Scientist: The target is a PilZ domain-containing protein from Exiguobacterium, possibly just one domain of it: MRYRRQETFRYILPNPRFIPYRLIWEDKELHDGEAQLLNISAHGLKMRCDYLFPLSEGLKVQVKLDLVPLIQPLDLTGHVRHRGQMGSLYDYGIRLESDSDETQQLVTMIKAYARENQ

The starting binder is a nanobody, numbered sequentially along its chain: QVQLQESGGGLVQPGGSLRLSCAASGLTFIIEDMSWYRQAPGKERELVATTFRTNDKPQYADSVKGRFTISRDNAKNTVSLQMNSLKPEDTAVYYCNLITTRDGEYTHYWGQGTQVTVSS

Modelled complex:
């Protein structure tokens, strides 16, 4: 069996890290804010914020990841796959639409950040 | 089988009002979001208004804020759109949309549409 399981590395942040996000529908910004990044992988992330995202078809979530000072910030776009309520806050599972180059840059950033924040 | 039936469309003069209604049948899952979209001839479909299962406030497109009011009745699985101060640019087919959670994924259901025409 060569490849049969979930091999996506998912990094769970040990300390709160807040990232900016924008909600976009058909090229129009609906809202922007900051969310607590809870975990991240090559293909997705989970974040927590105080704004209720609609589940509208075609809604995009753009985040800016600037986790490691010596690595270029990444602007990534994705879609909501899960919306849950945590008291007065909301958790969002986001699936990223990154191409292979963005995915490699993201993995590099995650690994560097994890090394610095053991 | 989930089906959505819109009603309440029609022809109205500018400045007039209409109330759209959408009733869901065959639904066995909790509805998360109920929305109205519209599509004018030759244009892409656009989101008009959304209401949520939670107690958060509805959200509206800028072009309809202050003129349209969305409401939902969870007991009847019904969503309505009160449209006041109608303008010719509100002319479109209006579609209701429901989102449910099934097996951990969101599923969209669409109505067939109801025509709204605002013409002098």
């Amino acid at each position: 069996m060569r490849y049969r399981r979930q091999e996506t590395f998912r990094y769970i942040l040990p300390n709160p890290r807040f990232i900016p996000y924008r909600l976009i529908w058909e090229d129009k910004e609906l809202h922007d804010g900051e969310a607590q990044l809870l975990n991240i992988s090559a293909h997705g992330l989970k974040m927590r914020c105080d704004y209720l995202f609609p589940l509208s078809e075609g809604l995009k979530v753009q985040v800016k990841l600037d986790l490691v000072p010596l690595i270029q910030p990444l602007d990534l776009t994705g879609h909501v796959r899960h919306r849950g309520q945590m008291g007065s806050l909301y958790d969002y599972g986001i699936r990223l639409e990154s191409d292979s180059d963005e995915t490699q840059q993201l993995v590099t950033m995650i690994k560097a950040y994890a090394r610095e924040n053991q | 089988q989930v089906q959505l039936q819109e009603s309440g469309g029609g022809l109205v003069q500018p400045g007039g009002s209409l109330r759209l209604s959408c009733a869901a049948s065959g639904l066995t899952f909790i509805i998360e979001d109920m929305s109205w979209y519209r599509q004018a001839p030759g244009k892409e479909r656009e989101l008009v208004a959304t209401t949520f299962r939670t107690n958060d406030k509805p959200q509206y497109a800028d072009s309809v804020k202050g003129r349209f009011t969305i409401s939902r009745d969870n007991a009847k699985n019904t969503v309505s759109l009160q449209m006041n101060s109608l303008k010719p640019e509100d002319t479109a087919v209006y579609y209701c949309n429901l989102i449910t959670t099934r097996d951990g994924e969101y599923t969209h259901y669409w109505g067939q549409g109801t025509q709204v025409t605002v013409s002098s």

Where do they meet?

Colleague: On the target's Leu52 to Glu57 loop and on strand residues including Trp25 and Arg83. The nanobody uses all three CDRs and some framework. Structures and binding effects here are all computed predictions, not measurements. Each mutant is compared with the parent, the best design so far.

Scientist: In CDR3, Tyr106 packs on the target's Leu55 and hydrogen-bonds to the Arg83 backbone. Should Tyr106Arg be considered a downgrade?

Colleague: Yes, a predicted downgrade. The mutant has no reliable pose. Arginine probably replaces the ring poorly against leucine, and it brings positive charge near the target's arginines.

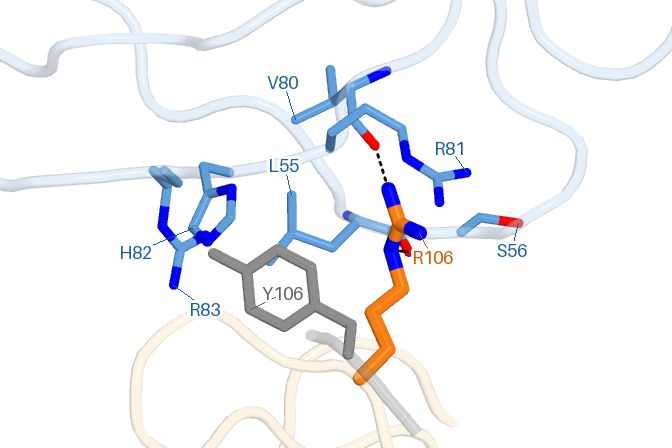
Tyr106Arg near the target's Leu55, Arg81 and Arg83, with the old side chain gray, the new one orange and target residues blue. The close-ups each come from a single predicted structure, whose polar contacts are dashed; the text follows the consensus of the predictions, so the two can differ.

Scientist: Asp56 in CDR2 has no steady target contact. Does Asp56Phe make the binder less effective?

Colleague: Yes, it is predicted to be less effective, and its placement becomes uncertain. The contacts don't explain this; perhaps the aspartate supports the shape of CDR2.

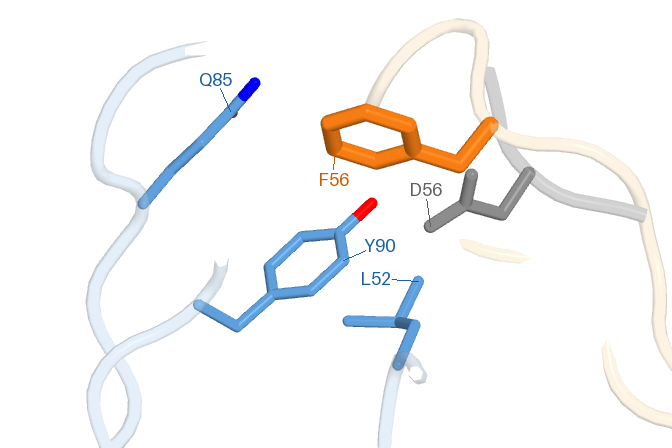
Asp56Phe with the target's Leu52, Gln85 and Tyr90.

Scientist: Ile99 in CDR3 packs against the target's Leu55. Does Ile99Phe make it bind better?

Colleague: No, predicted binding is far worse, and no convincing complex emerges. Both residues are hydrophobic, so the likely problem is that the ring is too bulky here.

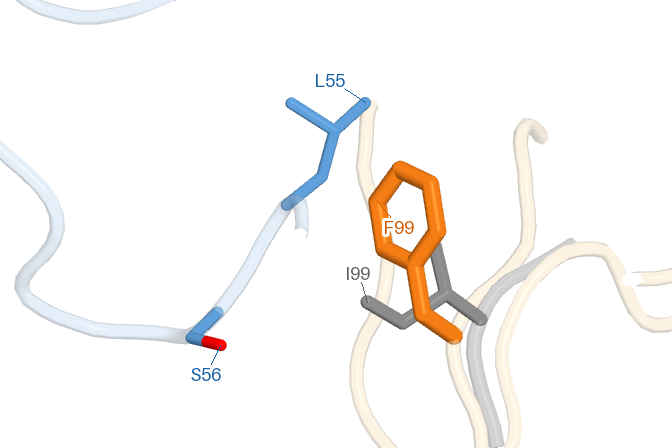
Ile99Phe beside the target's Leu55 and Ser56.

Scientist: Phe52 in CDR2 rests on the target's Leu52 and Pro54. Does Phe52Gln help or hurt?

Colleague: It hurts in the prediction, leaving the pose unsettled. Leucine and proline offer a nonpolar surface, which a flexible, polar glutamine presumably covers less well than a ring.

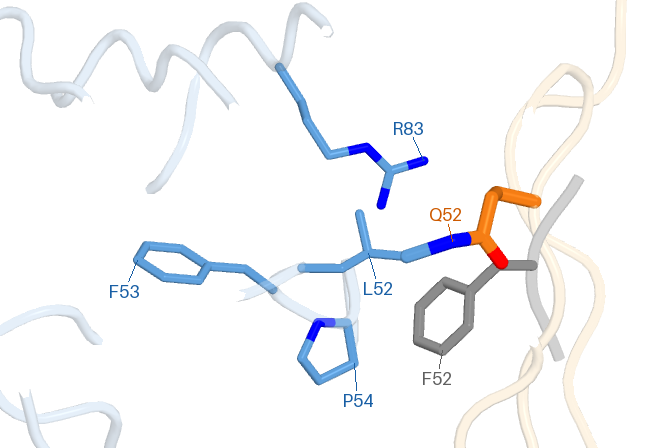
Phe52Gln with the target's Leu52, Phe53, Pro54 and Arg83.

Scientist: Thr54 in CDR2 only grazes the target's Gln85. Which way does Thr54Ile shift affinity?

Colleague: Upward; predicted affinity rises, and this mutant becomes the parent. Ile54 packs on the target's Leu52, Arg83 and Tyr90. It keeps threonine's branching near the backbone but is larger and nonpolar, which seems to suit the leucine, the tyrosine ring and the arginine's hydrocarbon stem.

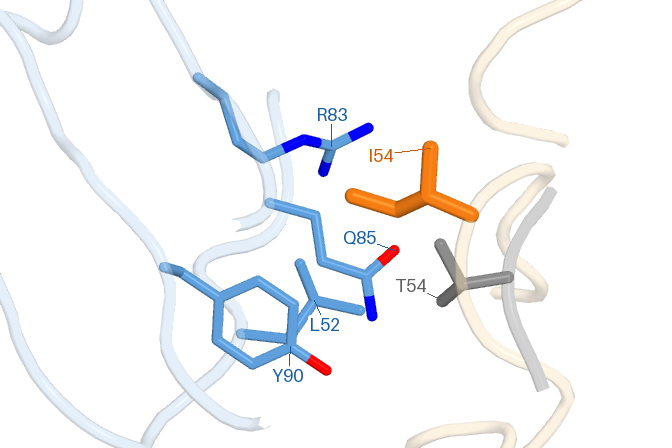
Thr54Ile among the target's Leu52, Arg83, Gln85 and Tyr90.

Scientist: Next door, Asn55 touches the target's Leu52 and hydrogen-bonds to Tyr90. Can you tell me whether Asn55Ser improves affinity?

Colleague: No, predicted affinity drops sharply, with no dependable pose. Serine can form hydrogen bonds too, but it may be too short to reach Tyr90 while packing on Leu52.

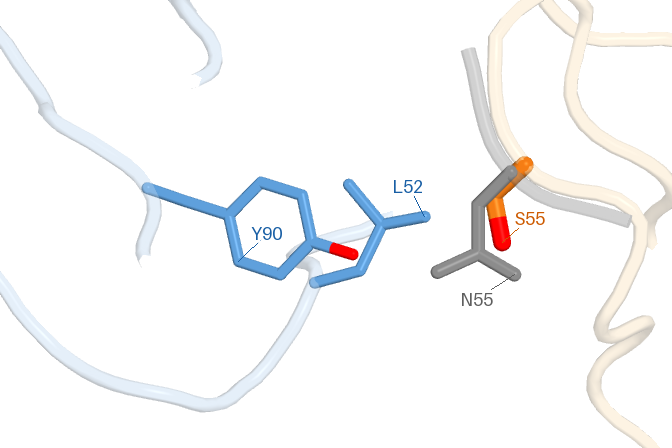
Asn55Ser laid onto the parent's pose, with the target's Leu52 and Tyr90.

Scientist: In CDR3, Glu105 has no steady contact, while His108 lies against the target's Ser56 and Glu57. Is Glu105Asp with His108Tyr a downgrade?

Colleague: No, a predicted upgrade, and both substitutions carry forward. Asp105 has no steady contact in this mutant either, Tyr108 packs on Glu57, and the framework's Leu47 gains contact with the target's Pro54. The nanobody may sit a little better against the loop, but neither substitution can be credited alone.

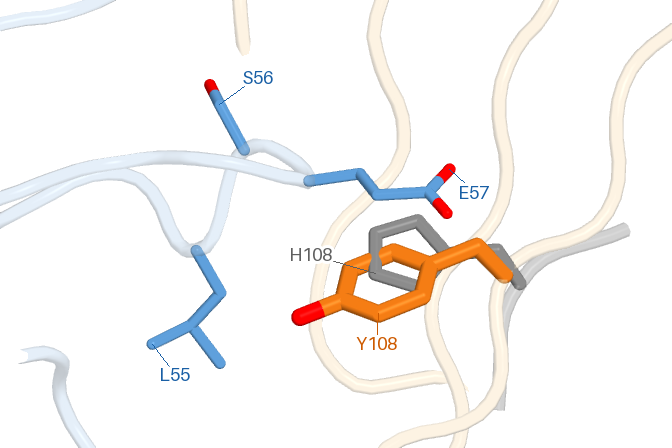
His108Tyr near the target's Leu55, Ser56 and Glu57.

Scientist: Asn55 still contacts the target's Leu52 and Tyr90. Tyr106 now packs on both Leu55 and Arg81, keeping its bond to the Arg83 backbone. Does Asn55Arg with Tyr106Trp make the binder less effective?

Colleague: Yes, much less effective by prediction, and it cannot be placed with confidence. Both substitutions add bulk and alter a hydrogen-bonding group, so either or both could be responsible.

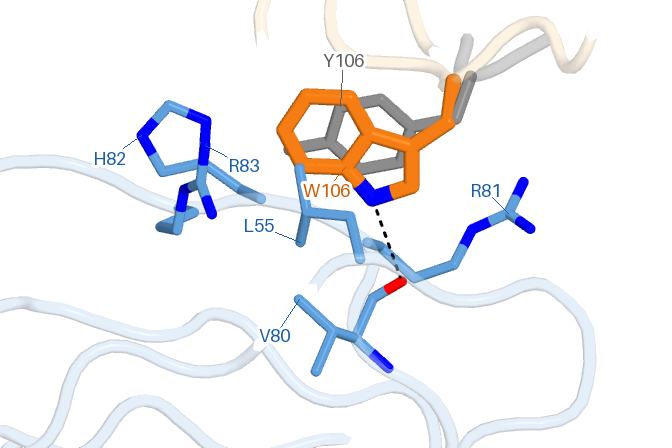
Tyr106Trp with the target's Leu55 and Val80 through Arg83.

Scientist: Tyr108 packs on the target's Glu57. Does Tyr108Phe give better binding?

Colleague: No, modelled binding is far worse, without a trustworthy pose. Only the hydroxyl is removed, and it has no identified hydrogen bond to the target, so the contacts don't explain so large a loss. A wholly nonpolar ring may be a poor neighbor for glutamate.

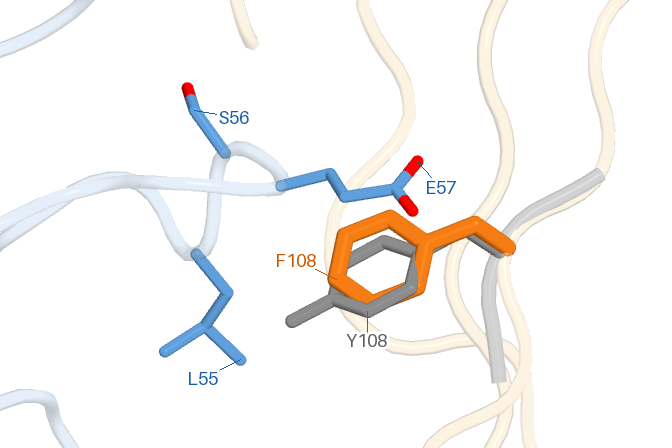
Tyr108Phe laid onto the parent's pose, near the target's Leu55, Ser56 and Glu57.

Scientist: Take that same tyrosine against Glu57. Does Tyr108Gln help or hurt?

Colleague: It is predicted to hurt badly, and the pose is again uncertain. Polarity alone seems insufficient. Histidine and tyrosine, which both support a modelled complex, combine a flat ring with a polar group, and that may be what this position needs.

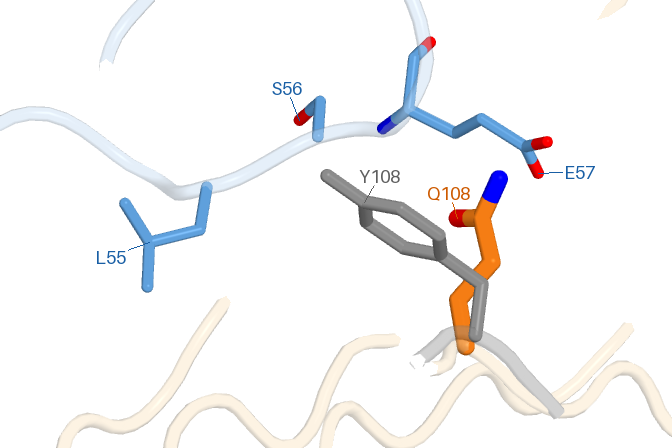
Tyr108Gln overlaid on the parent's pose, beside the target's Leu55, Ser56 and Glu57.

Scientist: Ile54 packs on the target's Leu52, Arg83 and Tyr90, and Asn55 touches Leu52 and bonds to Tyr90. Which way does Ile54Leu with Asn55Tyr move affinity?

Colleague: Downward; affinity is expected to drop. Tyr55 packs on Leu52, Arg83, Gln85 and Tyr90, but the hydrogen bond is gone and Leu54 only brushes Gln85. The binder's Glu32 also loses its salt bridge to Arg83, and Phe52 loses Pro54. The large ring may take over position 54's patch and disturb its neighbors, though the two effects can't be separated.

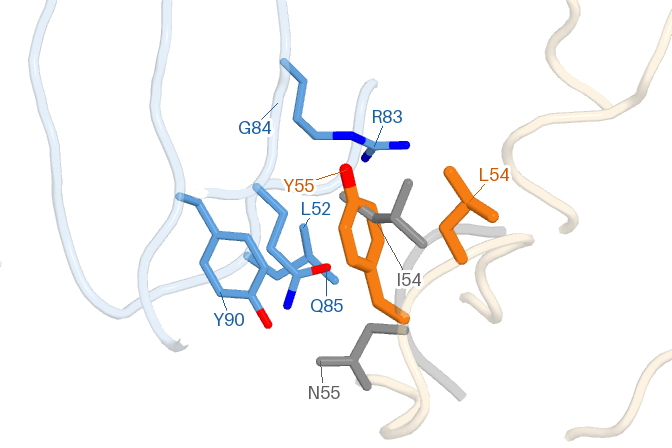
Ile54Leu and Asn55Tyr with the target's Leu52, Arg83, Gly84, Gln85 and Tyr90.

Scientist: Asp33 in CDR1 packs on the target's Leu55, hydrogen-bonds to its backbone and forms a salt bridge with Arg83. Does Asp33Val improve affinity?

Colleague: No, computed affinity falls steeply, and no reliable arrangement is found. Valine might still touch leucine, but its side chain can make neither polar interaction. The carboxylate probably ties the target's loop and strand to the binder at one point.

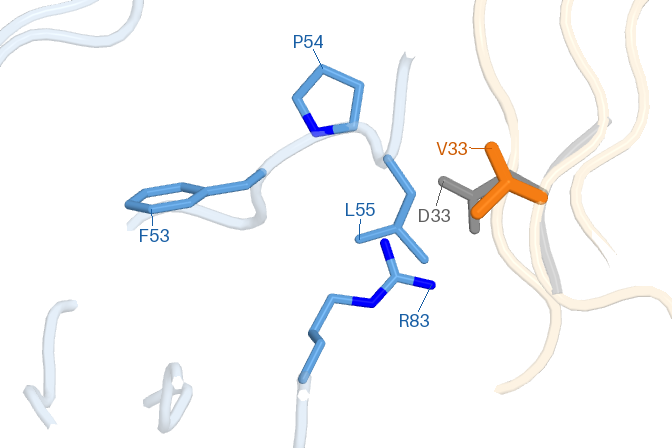
Asp33Val laid onto the parent's pose, with the target's Phe53, Pro54, Leu55 and Arg83.

Scientist: Gln59 in CDR2 hydrogen-bonds to the backbone of the target's Leu52. Would you count Gln59Asp as a downgrade?

Colleague: Yes, a large predicted downgrade, with the docking left in doubt. Aspartate is shorter and, unlike glutamine's amide, normally cannot donate a hydrogen bond. Its charge may also sit badly beside this nonpolar stretch.

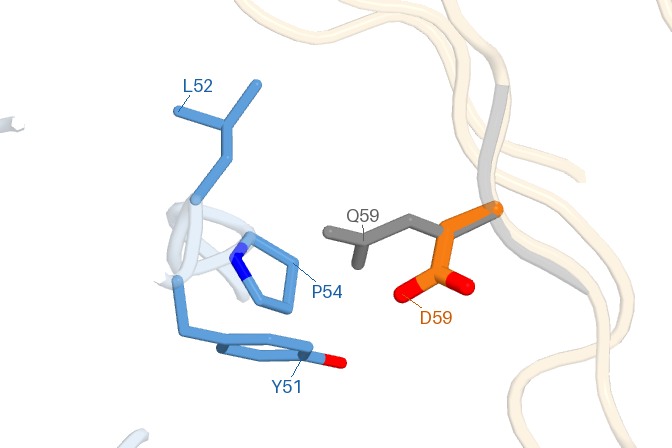
Gln59Asp overlaid on the parent's pose, near the target's Tyr51, Leu52 and Pro54.

Scientist: Back to Ile99, which packs on the target's Leu55. Does Ile99Thr make the binder less effective?

Colleague: No, it is predicted to be more effective and becomes the parent. Thr99 keeps the packing and adds a hydrogen bond to the Leu55 backbone. The binder's Glu32 also gains contact with Leu55, and Tyr108 with Ser56. Given the phenylalanine result, this spot seems to favor a compact side chain, especially one that can pair with exposed backbone.

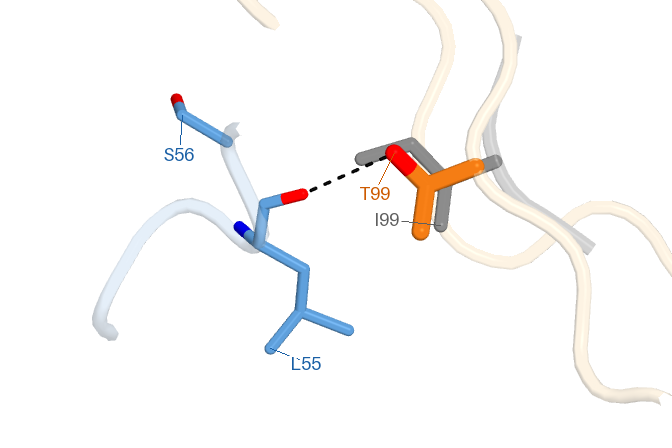
Ile99Thr beside the target's Leu55 and Ser56.

Scientist: Phe52 covers the target's Leu52 and Pro54, and Tyr108 lies on Ser56 and Glu57. Does Phe52Val with Tyr108Arg bind better?

Colleague: No, it is predicted to bind far worse and has no clear pose. Arginine could in principle pair with Glu57, but two rings that pack on the loop are removed at once. That is a plausible cause, though the loss can't be assigned to one of them.

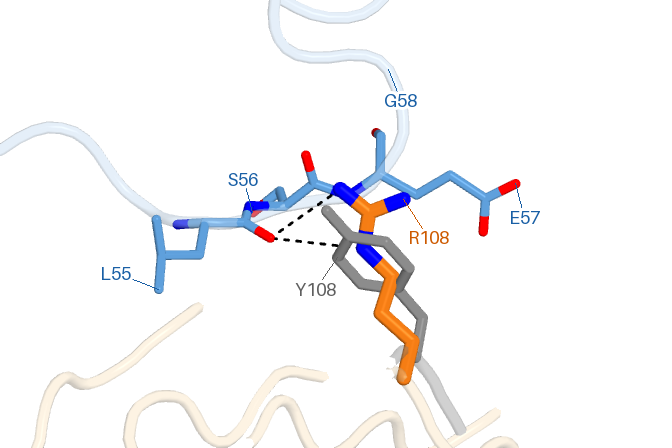
Tyr108Arg with the target's Leu55, Ser56, Glu57 and Gly58.

Scientist: Phe29 in CDR1 makes no lasting contact with the target. Does Phe29Tyr help or hurt?

Colleague: Neither; predicted binding is about the same, so the parent stays. Tyr29 makes no steady contact either, and the added hydroxyl presumably has little to affect.

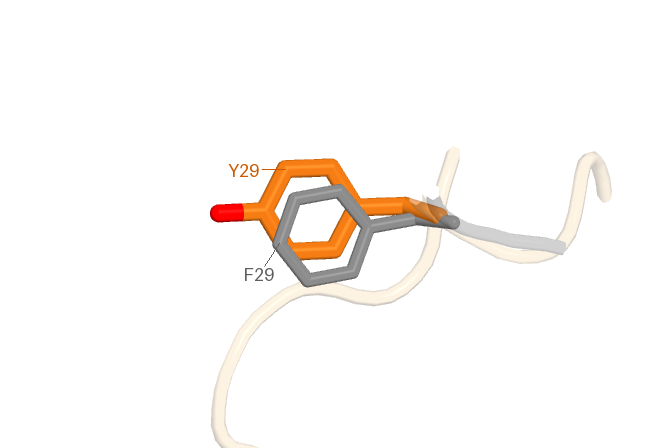
Phe29Tyr, with no target residue close enough to be drawn.

Scientist: Which design comes out best overall?

Colleague: The one carrying Thr54Ile, Ile99Thr, Glu105Asp and His108Tyr. It is predicted to bind far better than the start, although confidence in its interface is only moderate. Its sequence is: QVQLQESGGGLVQPGGSLRLSCAASGLTFIIEDMSWYRQAPGKERELVATTFRINDKPQYADSVKGRFTISRDNAKNTVSLQMNSLKPEDTAVYYCNLTTTRDGDYTYYWGQGTQVTVSS

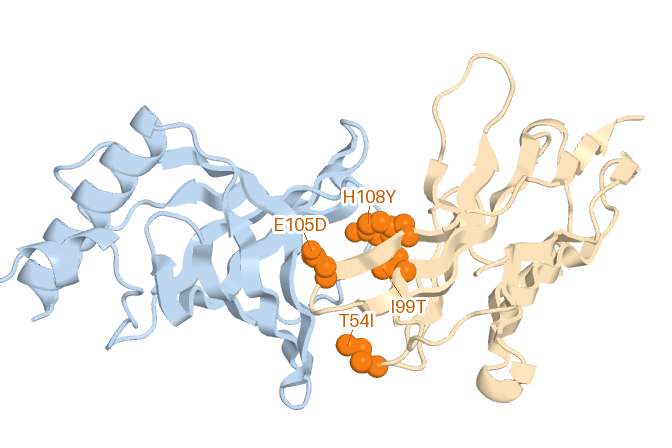
The whole final complex, with the target pale blue, the binder pale orange and side chains that differ from the start as orange spheres.

Scientist: So what does this target want from a binder?

Colleague: The predictions favor nonpolar packing on its Leu52 to Leu55 stretch, combined with hydrogen bonds to exposed backbone. On the binder, that means an aromatic Phe52 over Leu52 and Pro54, and a branched, nonpolar Ile54 against Leu52, Arg83 and Tyr90. Asp33 and a compact Thr99 bond to the Leu55 backbone, Gln59 to the Leu52 backbone, Tyr106 to the Arg83 backbone, and Asn55 to Tyr90. Position 108 does best with a ring bearing a polar group, beside Ser56 and Glu57.

Acidic side chains appear to suit the target's arginines: Glu32 and Asp33 pair with Arg83, and in the final model Asp105 pairs with Arg81. The framework contributes too, though no mutant probes it. Tyr37, Arg45 and Leu47 pack on the target's Trp25, Arg45 pairs with Glu26, and Trp110 bonds to Glu57.

The predictions argue against bulk at binder position 99, arginine at 106, giving up the ring at 52 or 108, stripping the hydroxyl from Tyr108, and removing the polar groups of Asp33, Asn55 or Gln59. Even residues without steady contacts call for care: tyrosine at 29 looks neutral, but phenylalanine at 56 is disfavored.